Editing a nanobody against the SpoIIAA-like protein from Mariprofundus

The target is the SpoIIAA-like protein from Mariprofundus: MSIELEFKSNGVIIWHSGVVTGEDLILANKDVYSYKYDEGLLFQLADLSDVEDFDVSSNDMATLAAMDKQFIKGIKQFGCTVAPTDVLFGASRQWSAQAQKDGFDSHVVRSMDEAIAWFKSKGITVTLENKLDE

The starting nanobody, numbered sequentially along its chain, is: QVQLQESGGGLVQAGDSLRLSCTTSGSLSSFKRVGWFRQAPGEEREFGASISRAGGARYADSVKGRFTISRDNAKNTVYLQMNSLKAEDTAVYYCAAGNRPRGYRTSDYDYWGQGTQVTVSS

Predicted structure:
Amino acid sequence: MSIELEFKSNGVIIWHSGVVTGEDLILANKDVYSYKYDEGLLFQLADLSDVEDFDVSSNDMATLAAMDKQFIKGIKQFGCTVAPTDVLFGASRQWSAQAQKDGFDSHVVRSMDEAIAWFKSKGITVTLENKLDE
Amino acid sequence: QVQLQESGGGLVQAGDSLRLSCTTSGSLSSFKRVGWFRQAPGEEREFGASISRAGGARYADSVKGRFTISRDNAKNTVYLQMNSLKAEDTAVYYCAAGNRPRGYRTSDYDYWGQGTQVTVSS
Repeated sequence: MSIELEFKSNGVIIWHSGVVTGEDLILANKDVYSYKYDEGLLFQLADLSDVEDFDVSSNDMATLAAMDKQFIKGIKQFGCTVAPTDVLFGASRQWSAQAQKDGFDSHVVRSMDEAIAWFKSKGITVTLENKLDE
Repeated sequence: QVQLQESGGGLVQAGDSLRLSCTTSGSLSSFKRVGWFRQAPGEEREFGASISRAGGARYADSVKGRFTISRDNAKNTVYLQMNSLKAEDTAVYYCAAGNRPRGYRTSDYDYWGQGTQVTVSS
């Protein structure tokens, strides 16, 4: 599985790994916007740390952009992408600049700590599970 | 059948350094993530550090800045360099490997070593 969603009362953490396809992103995006957030969908945090490659077509990108525009419209949300490598970081910044036009304040960082600090600077609390679960 | 074998544990003094190794019986690149967990007496197993096949490292707050995880694909080995050791670092250290996107919970890992004891005395 290339994408795992970790839902919170106020947002979602989107864990990516391996080869991520456009279909994977589209399906995950549908789940992100259909989930009932008790405090509203205030943040999206995309972790790309384990991504090896993207297999995403221009048509897939257009579909994703249309979905985001439809669901983000009129709602202030904050997005942050964790992209540790220079290649992932550069590509993510271009996407981030495009998304800001529709009320989606977004940012690209190289670590989860930086992402959490950025959200905190926006008044958004993001909690990571740091303890072992069994 | 995947086997993980930890080595490099032992008794050291506070402030010392120690390097743990985890060697896989197959190709290290067959796993999306390899990590280190630790379990102190009477406590639950807790996340220490992990490294993905893509080279992304993650650290628990308690070890950040002191521990460094790295990998050597040619030797099928993942290393945990532990610097500035403290008594609170005393634990059995377990190597773990898995293919889940999230990588800081024990449930994210399918394969486990038997553990190596690290004891830090003052």

All structures and binding effects described here are computed predictions, and none is an experimental measurement.

Is changing the nanobody's Pro101 to Ala and Arg105 to Thr a good idea or a bad one for binding? A bad one: predicted binding drops below that of the starting design, which remains the reference. Both residues are in CDR3, where Pro101 rests against the target's Met1, Glu4, Trp15 and Ser17, and Arg105 against its Asp133. The candidate has no reliable docked position, and the effects of the two edits cannot be separated.

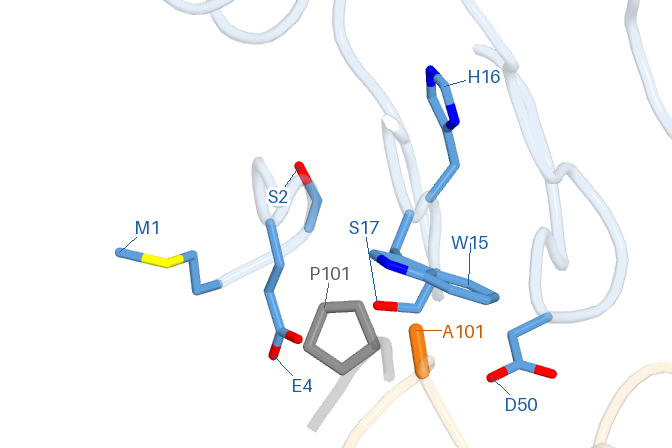
Pro101 to Ala, with the old side chain in gray, the new one in orange, and target residues including Met1, Glu4 and Trp15 in blue. These views use one predicted model apiece and draw its polar contacts as dashes; the discussion ignores those that don't recur across predictions.

Would the Arg58 to Glu candidate bind more weakly than the reference, or more strongly? More weakly, by prediction. This CDR2 arginine lies against the target's Trp15 and forms salt bridges with its Asp47 and Asp50. The glutamate's contacts are uncertain, but those aspartates probably repel it.

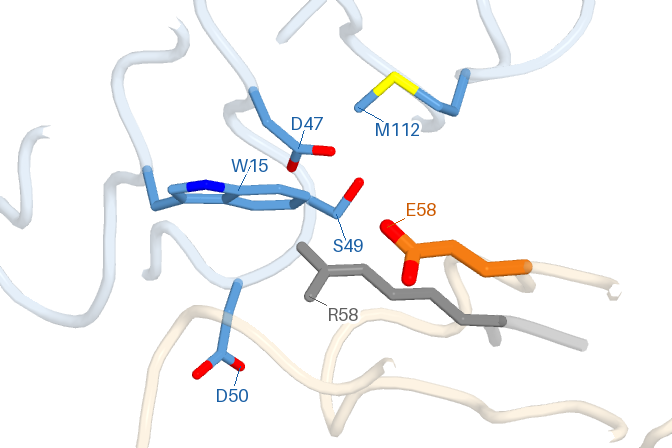
Arg58 to Glu, with target Trp15, Asp47 and Asp50.

Does Arg102 to Asp weaken the interaction with the target? Yes, the modelled interaction weakens. Arg102, in CDR3, pairs with Glu4 and Glu6 on a target strand and touches Trp15. No dependable complex emerges with aspartate, plausibly because a short acidic side chain turns that attraction into repulsion.

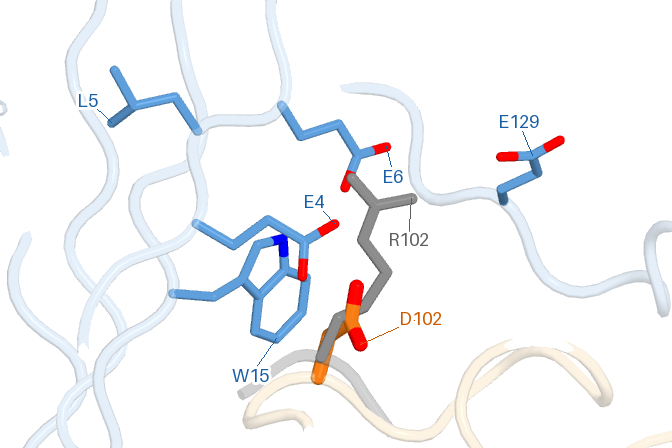
Arg102 to Asp, overlaid on the reference pose, with target Glu4, Glu6 and Trp15.

What about Arg58 to His with Arg100 to His: good or bad for binding? Bad, as computed affinity falls. Arg58 bridges to the target's Asp47 and Asp50, and Arg100 in CDR3 to its Glu4. Histidine is shorter and mostly uncharged, so it may sustain neither pairing, although the candidate's placement is too uncertain to tell.

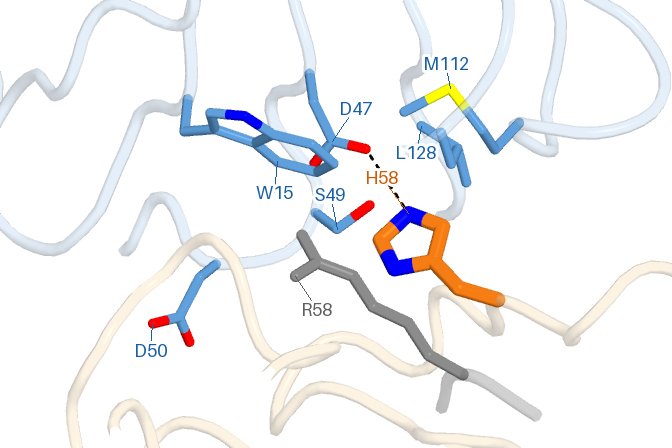
Arg58 to His, with target Trp15, Asp47 and Asp50.

Would Asn99 to Asp with Pro101 to Gly make binding weaker or stronger? Weaker is the prediction, with no clear binding geometry. Asn99 in CDR3 only grazes the target's Met1, whereas Pro101 is well seated against the target. Glycine gives up the ring and can loosen the loop, while aspartate adds negative charge near an acidic surface. Either could be responsible.

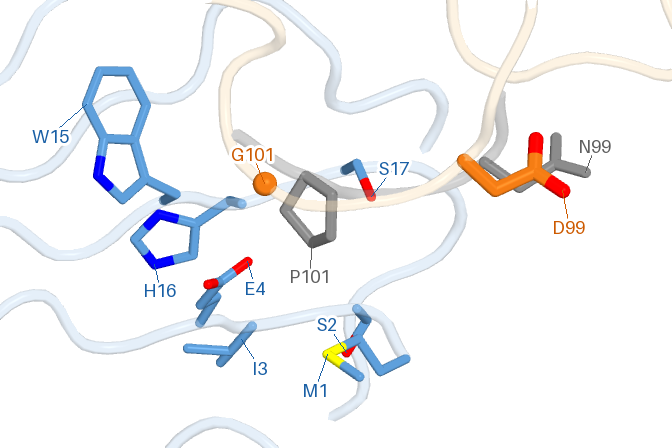
Pro101 to Gly and Asn99 to Asp, overlaid on the reference pose, with target Met1, Glu4 and Trp15.

Do Pro101 to Ala and Arg105 to Ile weaken the interaction? Yes, they are predicted to. The proline ring beside target Trp15 and the arginine beside target Asp133 are both gone, and the nanobody cannot be placed reliably. Alongside Ala101, then, neither polar threonine nor nonpolar isoleucine matches the reference.

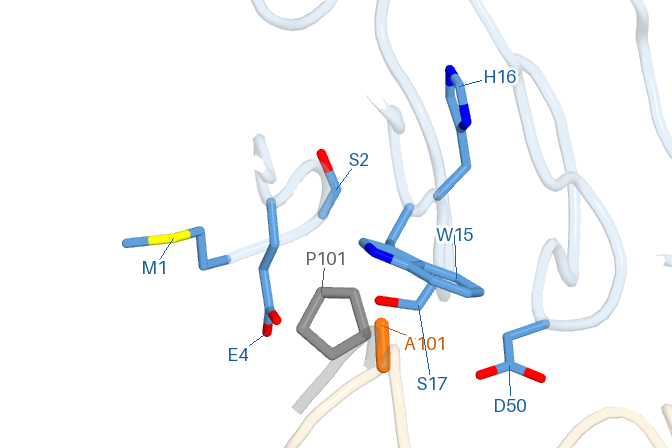
Pro101 to Ala, with target Met1, Glu4, Trp15 and Ser17.

Is Arg58 to Trp a good move or a bad one? A good one: predicted affinity rises, and this candidate becomes the reference. Tryptophan loses the salt bridges to target Asp47 and Asp50, but keeps contact with Trp15 and reaches Met112. Its broad ring may repay the lost charge with nonpolar packing, which glutamate could hardly offer. In CDR3, Pro101 now meets target His16, Arg102 gains a backbone hydrogen bond to target Glu4, and Tyr104 leans on target Glu6.

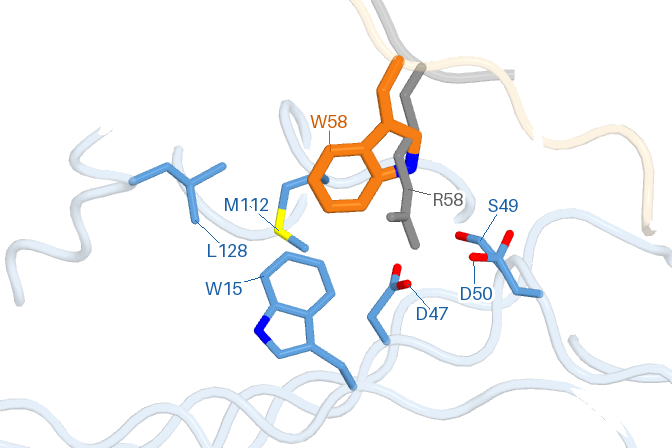
Arg58 to Trp, with target Trp15, Asp47, Asp50 and Met112.

Would Arg105 to Ile alone bind more weakly than this new reference, or more strongly? Far more weakly, the prediction says. In the reference, Arg105 forms a salt bridge with the target's Glu6, despite lying near its positively charged Lys8. Isoleucine cannot make that bridge, which may be why the candidate finds no convincing fit.

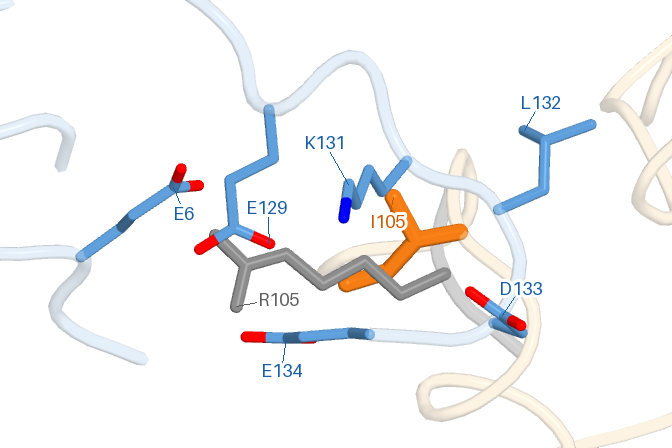
Arg105 to Ile, with target Glu6, Glu129 and Asp133.

Does Arg102 to Pro loosen the nanobody's hold? Yes, modelled binding weakens greatly, and the new contacts cannot be read with confidence. Arg102 supplies salt bridges to target Glu4 and Glu6, a backbone hydrogen bond to Glu4 and packing against Trp15. Proline has neither a charge nor a backbone NH, so it probably undoes both side-chain and backbone interactions.

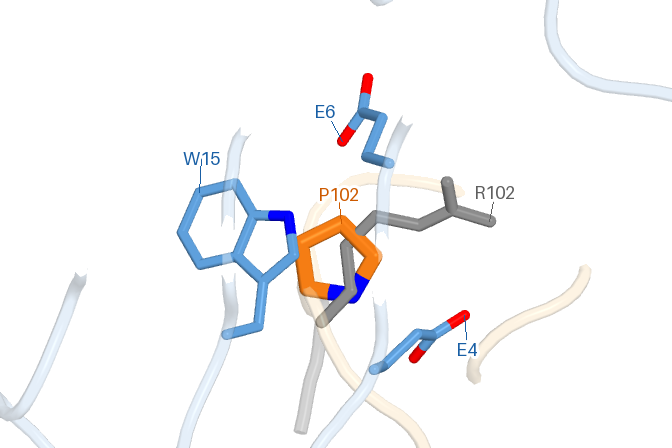
Arg102 to Pro, overlaid on the reference pose, with target Glu4, Glu6 and Trp15.

Ser52 to Tyr together with Arg105 to Ile: good idea or bad? Bad, with a steep fall in predicted binding and no trustworthy complex. Ser52 in CDR2 hydrogen-bonds to target Asp50, and Arg105 pairs with target Glu6. Since the isoleucine edit is very costly alone, this result says little about the tyrosine.

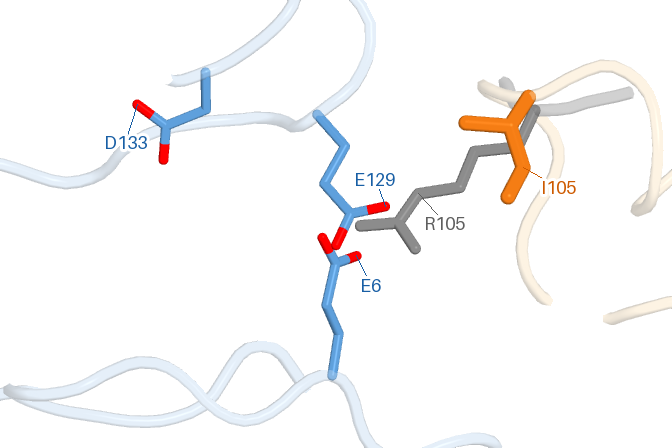
Arg105 to Ile, with target Glu6, Glu129 and Asp133.

Would a candidate with Arg33 to Tyr and Gly56 to Ser bind less tightly or more tightly? Much less tightly, as computed. Arg33 in CDR1 forms a salt bridge with target Asp50, while Gly56 in CDR2 has no consistent partner. Losing the bridge is a plausible cause, but the edits come together and leave the docking unresolved.

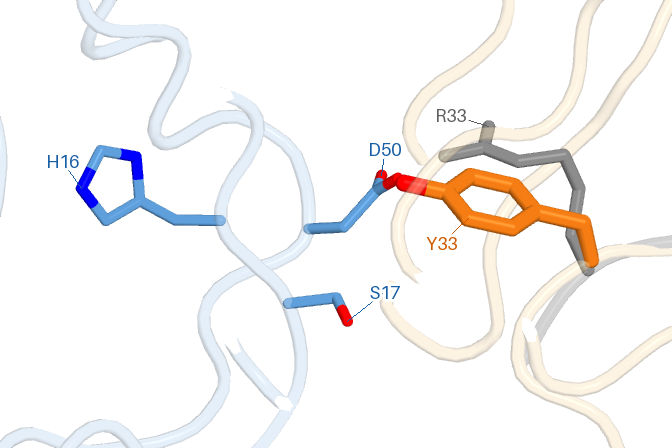
Arg33 to Tyr, overlaid on the reference pose, with target His16, Ser17 and Asp50.

Do Ala54 to Val and Gly56 to Thr weaken the interaction? No, it is predicted to tighten, and both edits join Trp58 in the reference. Ala54 only brushes the target's Ser49 and Asp50, whereas valine settles against its Asp50 and Glu52. Thr56 touches target Ser49 and hydrogen-bonds to its backbone, where glycine makes no lasting contact. Together the larger CDR2 side chains seem to fill space along this target loop, outweighing a lost contact between Tyr104 and target Asn130.

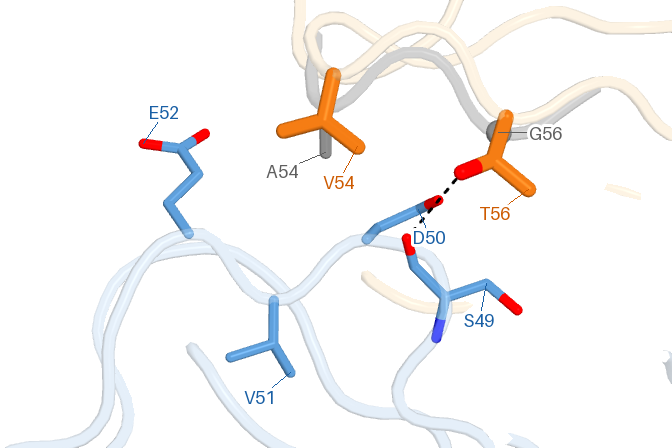
Ala54 to Val and Gly56 to Thr, with target Ser49, Asp50 and Glu52.

Is Arg33 to Gly with Tyr104 to Phe good or bad for binding? Bad: expected affinity drops sharply, and no well-defined arrangement is found. Glycine cannot keep the salt bridge to target Asp50. Tyr104 lies against the target's Glu6, Trp15, Leu128 and Glu129 and hydrogen-bonds to Glu6; phenylalanine retains the ring but lacks the hydroxyl. Either loss, or both, could matter.

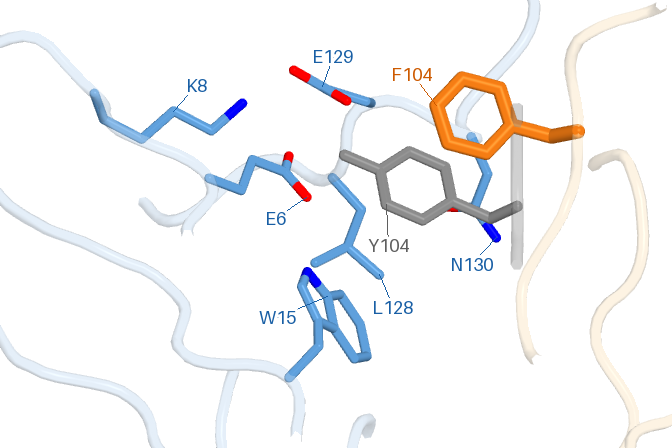
Tyr104 to Phe, with target Glu6, Trp15, Leu128 and Glu129.

With Val54 and Thr56 in place, would Ser52 to Tyr plus Arg105 to Ile give weaker or stronger binding? Far weaker in the prediction, again without a reliable placement. In the reference, Ser52 still bonds to target Asp50 and Arg105 to target Glu6. The added CDR2 contacts evidently do not make up for this pair of edits.

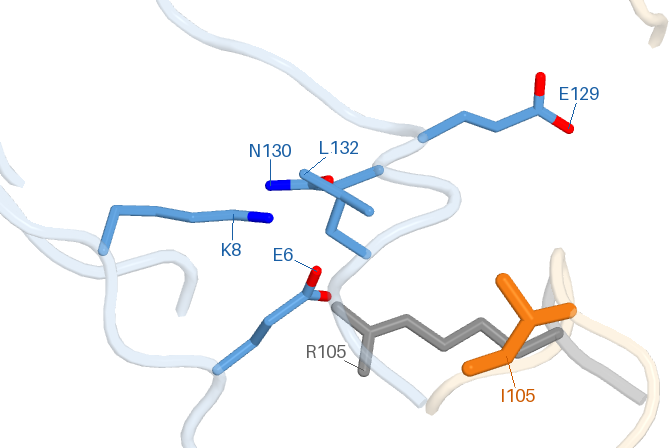
Arg105 to Ile, with target Glu6, Lys8 and Glu129.

Does Pro101 to Ala by itself weaken the interaction? Yes, the predicted loss is large. Proline nestles against the target from Met1 to Glu4 and from Trp15 to Ser17, but alanine touches only Trp15. Neighbouring Arg102 also loses its backbone hydrogen bond and salt bridge to target Glu4. This suggests that the ring both fills space and holds CDR3 in shape.

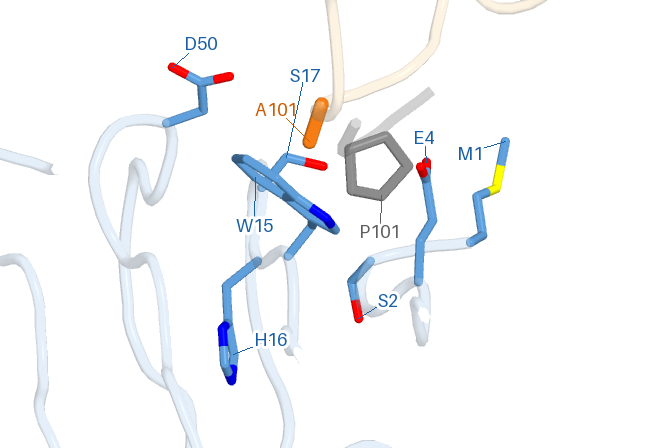
Pro101 to Ala, with target Met1, Glu4, Trp15 and His16.

How about Arg53 to Tyr with Ser107 to Asp: helpful or harmful? Harmful, as modelled binding drops. In CDR2, the salt bridge from Arg53 to target Glu52 gives way to a hydrogen bond and packing, and Val54 loses touch with that glutamate. In CDR3, Ser107 only skims the target's Leu132 and Asp133, while aspartate sets a like charge beside Asp133. Both edits appear to worsen the charge match, even though Arg102 gains packing against target Glu4.

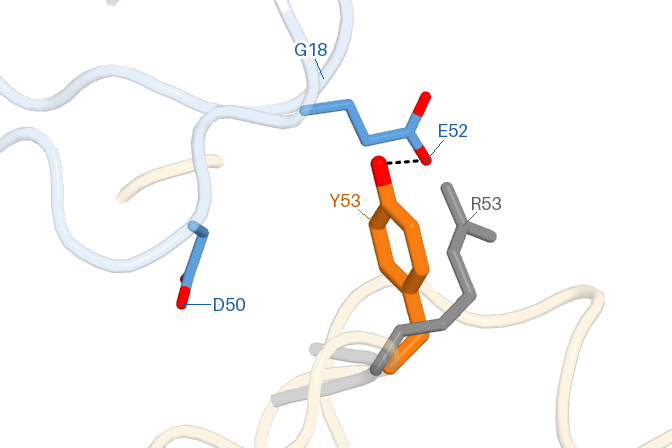
Arg53 to Tyr, with target Gly18, Asp50 and Glu52.

Would Ser52 to Tyr with Trp58 to Arg bind more weakly than the reference, or more strongly? More strongly, by prediction, so this becomes the reference. Serine contacts only the target's Asp50. Tyrosine gives up that hydrogen bond but spreads over the target's Ser17, Asp50 and Glu52, and hydrogen-bonds to Glu52 and the backbone of Gly18. Arg58 trades packing against target Trp15, Met112 and Leu128 for its original salt bridges to Asp47 and Asp50. Meanwhile, the nanobody's Lys32 loses its hydrogen bonds to target Met1 and Ser17, and Val54 leaves target Asp50. The gain belongs to the pair, but it suggests that Ile105 is what burdens the earlier Tyr52 candidates.

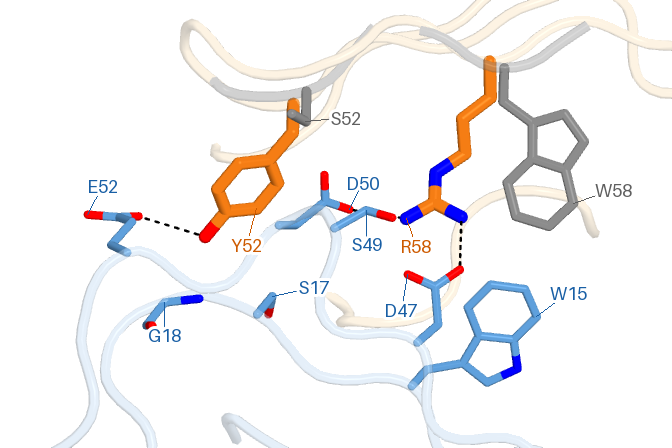
Ser52 to Tyr and Trp58 to Arg, with target Ser17, Gly18, Asp47, Asp50 and Glu52.

Do Arg53 to Pro and Ser107 to Ala weaken the interaction? Yes, computed binding is much weaker, and the candidate's position is uncertain. In the reference, Arg53 forms a salt bridge with target Glu52, and Ser107 now hydrogen-bonds to target Asp133. Neither new side chain can do the same, and proline may also distort CDR2.

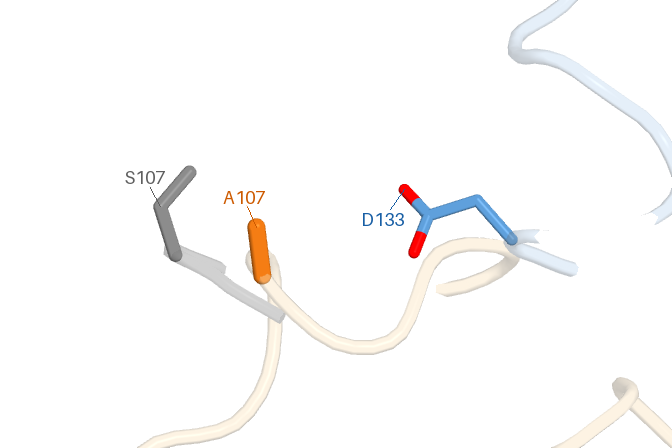
Ser107 to Ala, with target Asp133.

The best design overall carries Ser52 to Tyr, Ala54 to Val and Gly56 to Thr, with Arg58 restored. It is predicted to bind far better than the start, with moderate confidence in its modelled interface. Its sequence is: QVQLQESGGGLVQAGDSLRLSCTTSGSLSSFKRVGWFRQAPGEEREFGASIYRVGTARYADSVKGRFTISRDNAKNTVYLQMNSLKAEDTAVYYCAAGNRPRGYRTSDYDYWGQGTQVTVSS

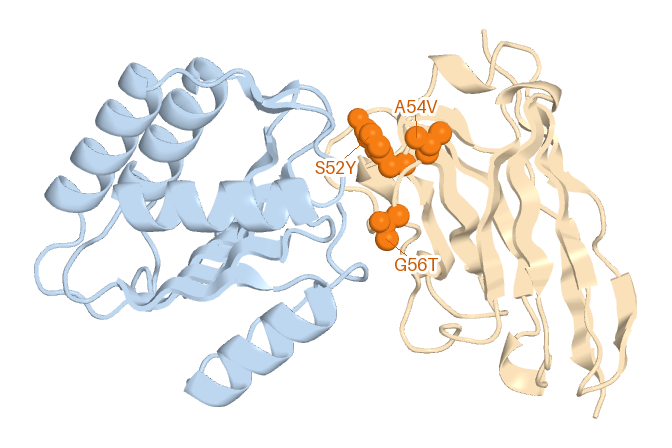
The whole final complex, with the target in pale blue, the nanobody in pale orange and the side chains that differ from the start as orange spheres.

Against this target, the predictions favor positive side chains facing acidic ones: the nanobody's Arg100, Arg102 and Arg105 at target Glu4 and Glu6, and its Arg33, Arg53 and Arg58 at target Asp47, Asp50 and Glu52. Single edits support Arg102 and Arg105 most directly, while position 58 also accepts tryptophan, which uses the nonpolar patch nearby.

They also favor a rigid Pro101 and an aromatic, hydrogen-bonding Tyr104 beside target Trp15. In CDR2 they prefer the fuller Tyr52, Val54 and Thr56 along the target's Ser49 to Glu52 loop, though these positions, like 104, are tested only in combination. They argue against adding acidic residues opposite the target's own, shrinking Pro101, and replacing a salt-bridging arginine with a residue that offers no comparable contact.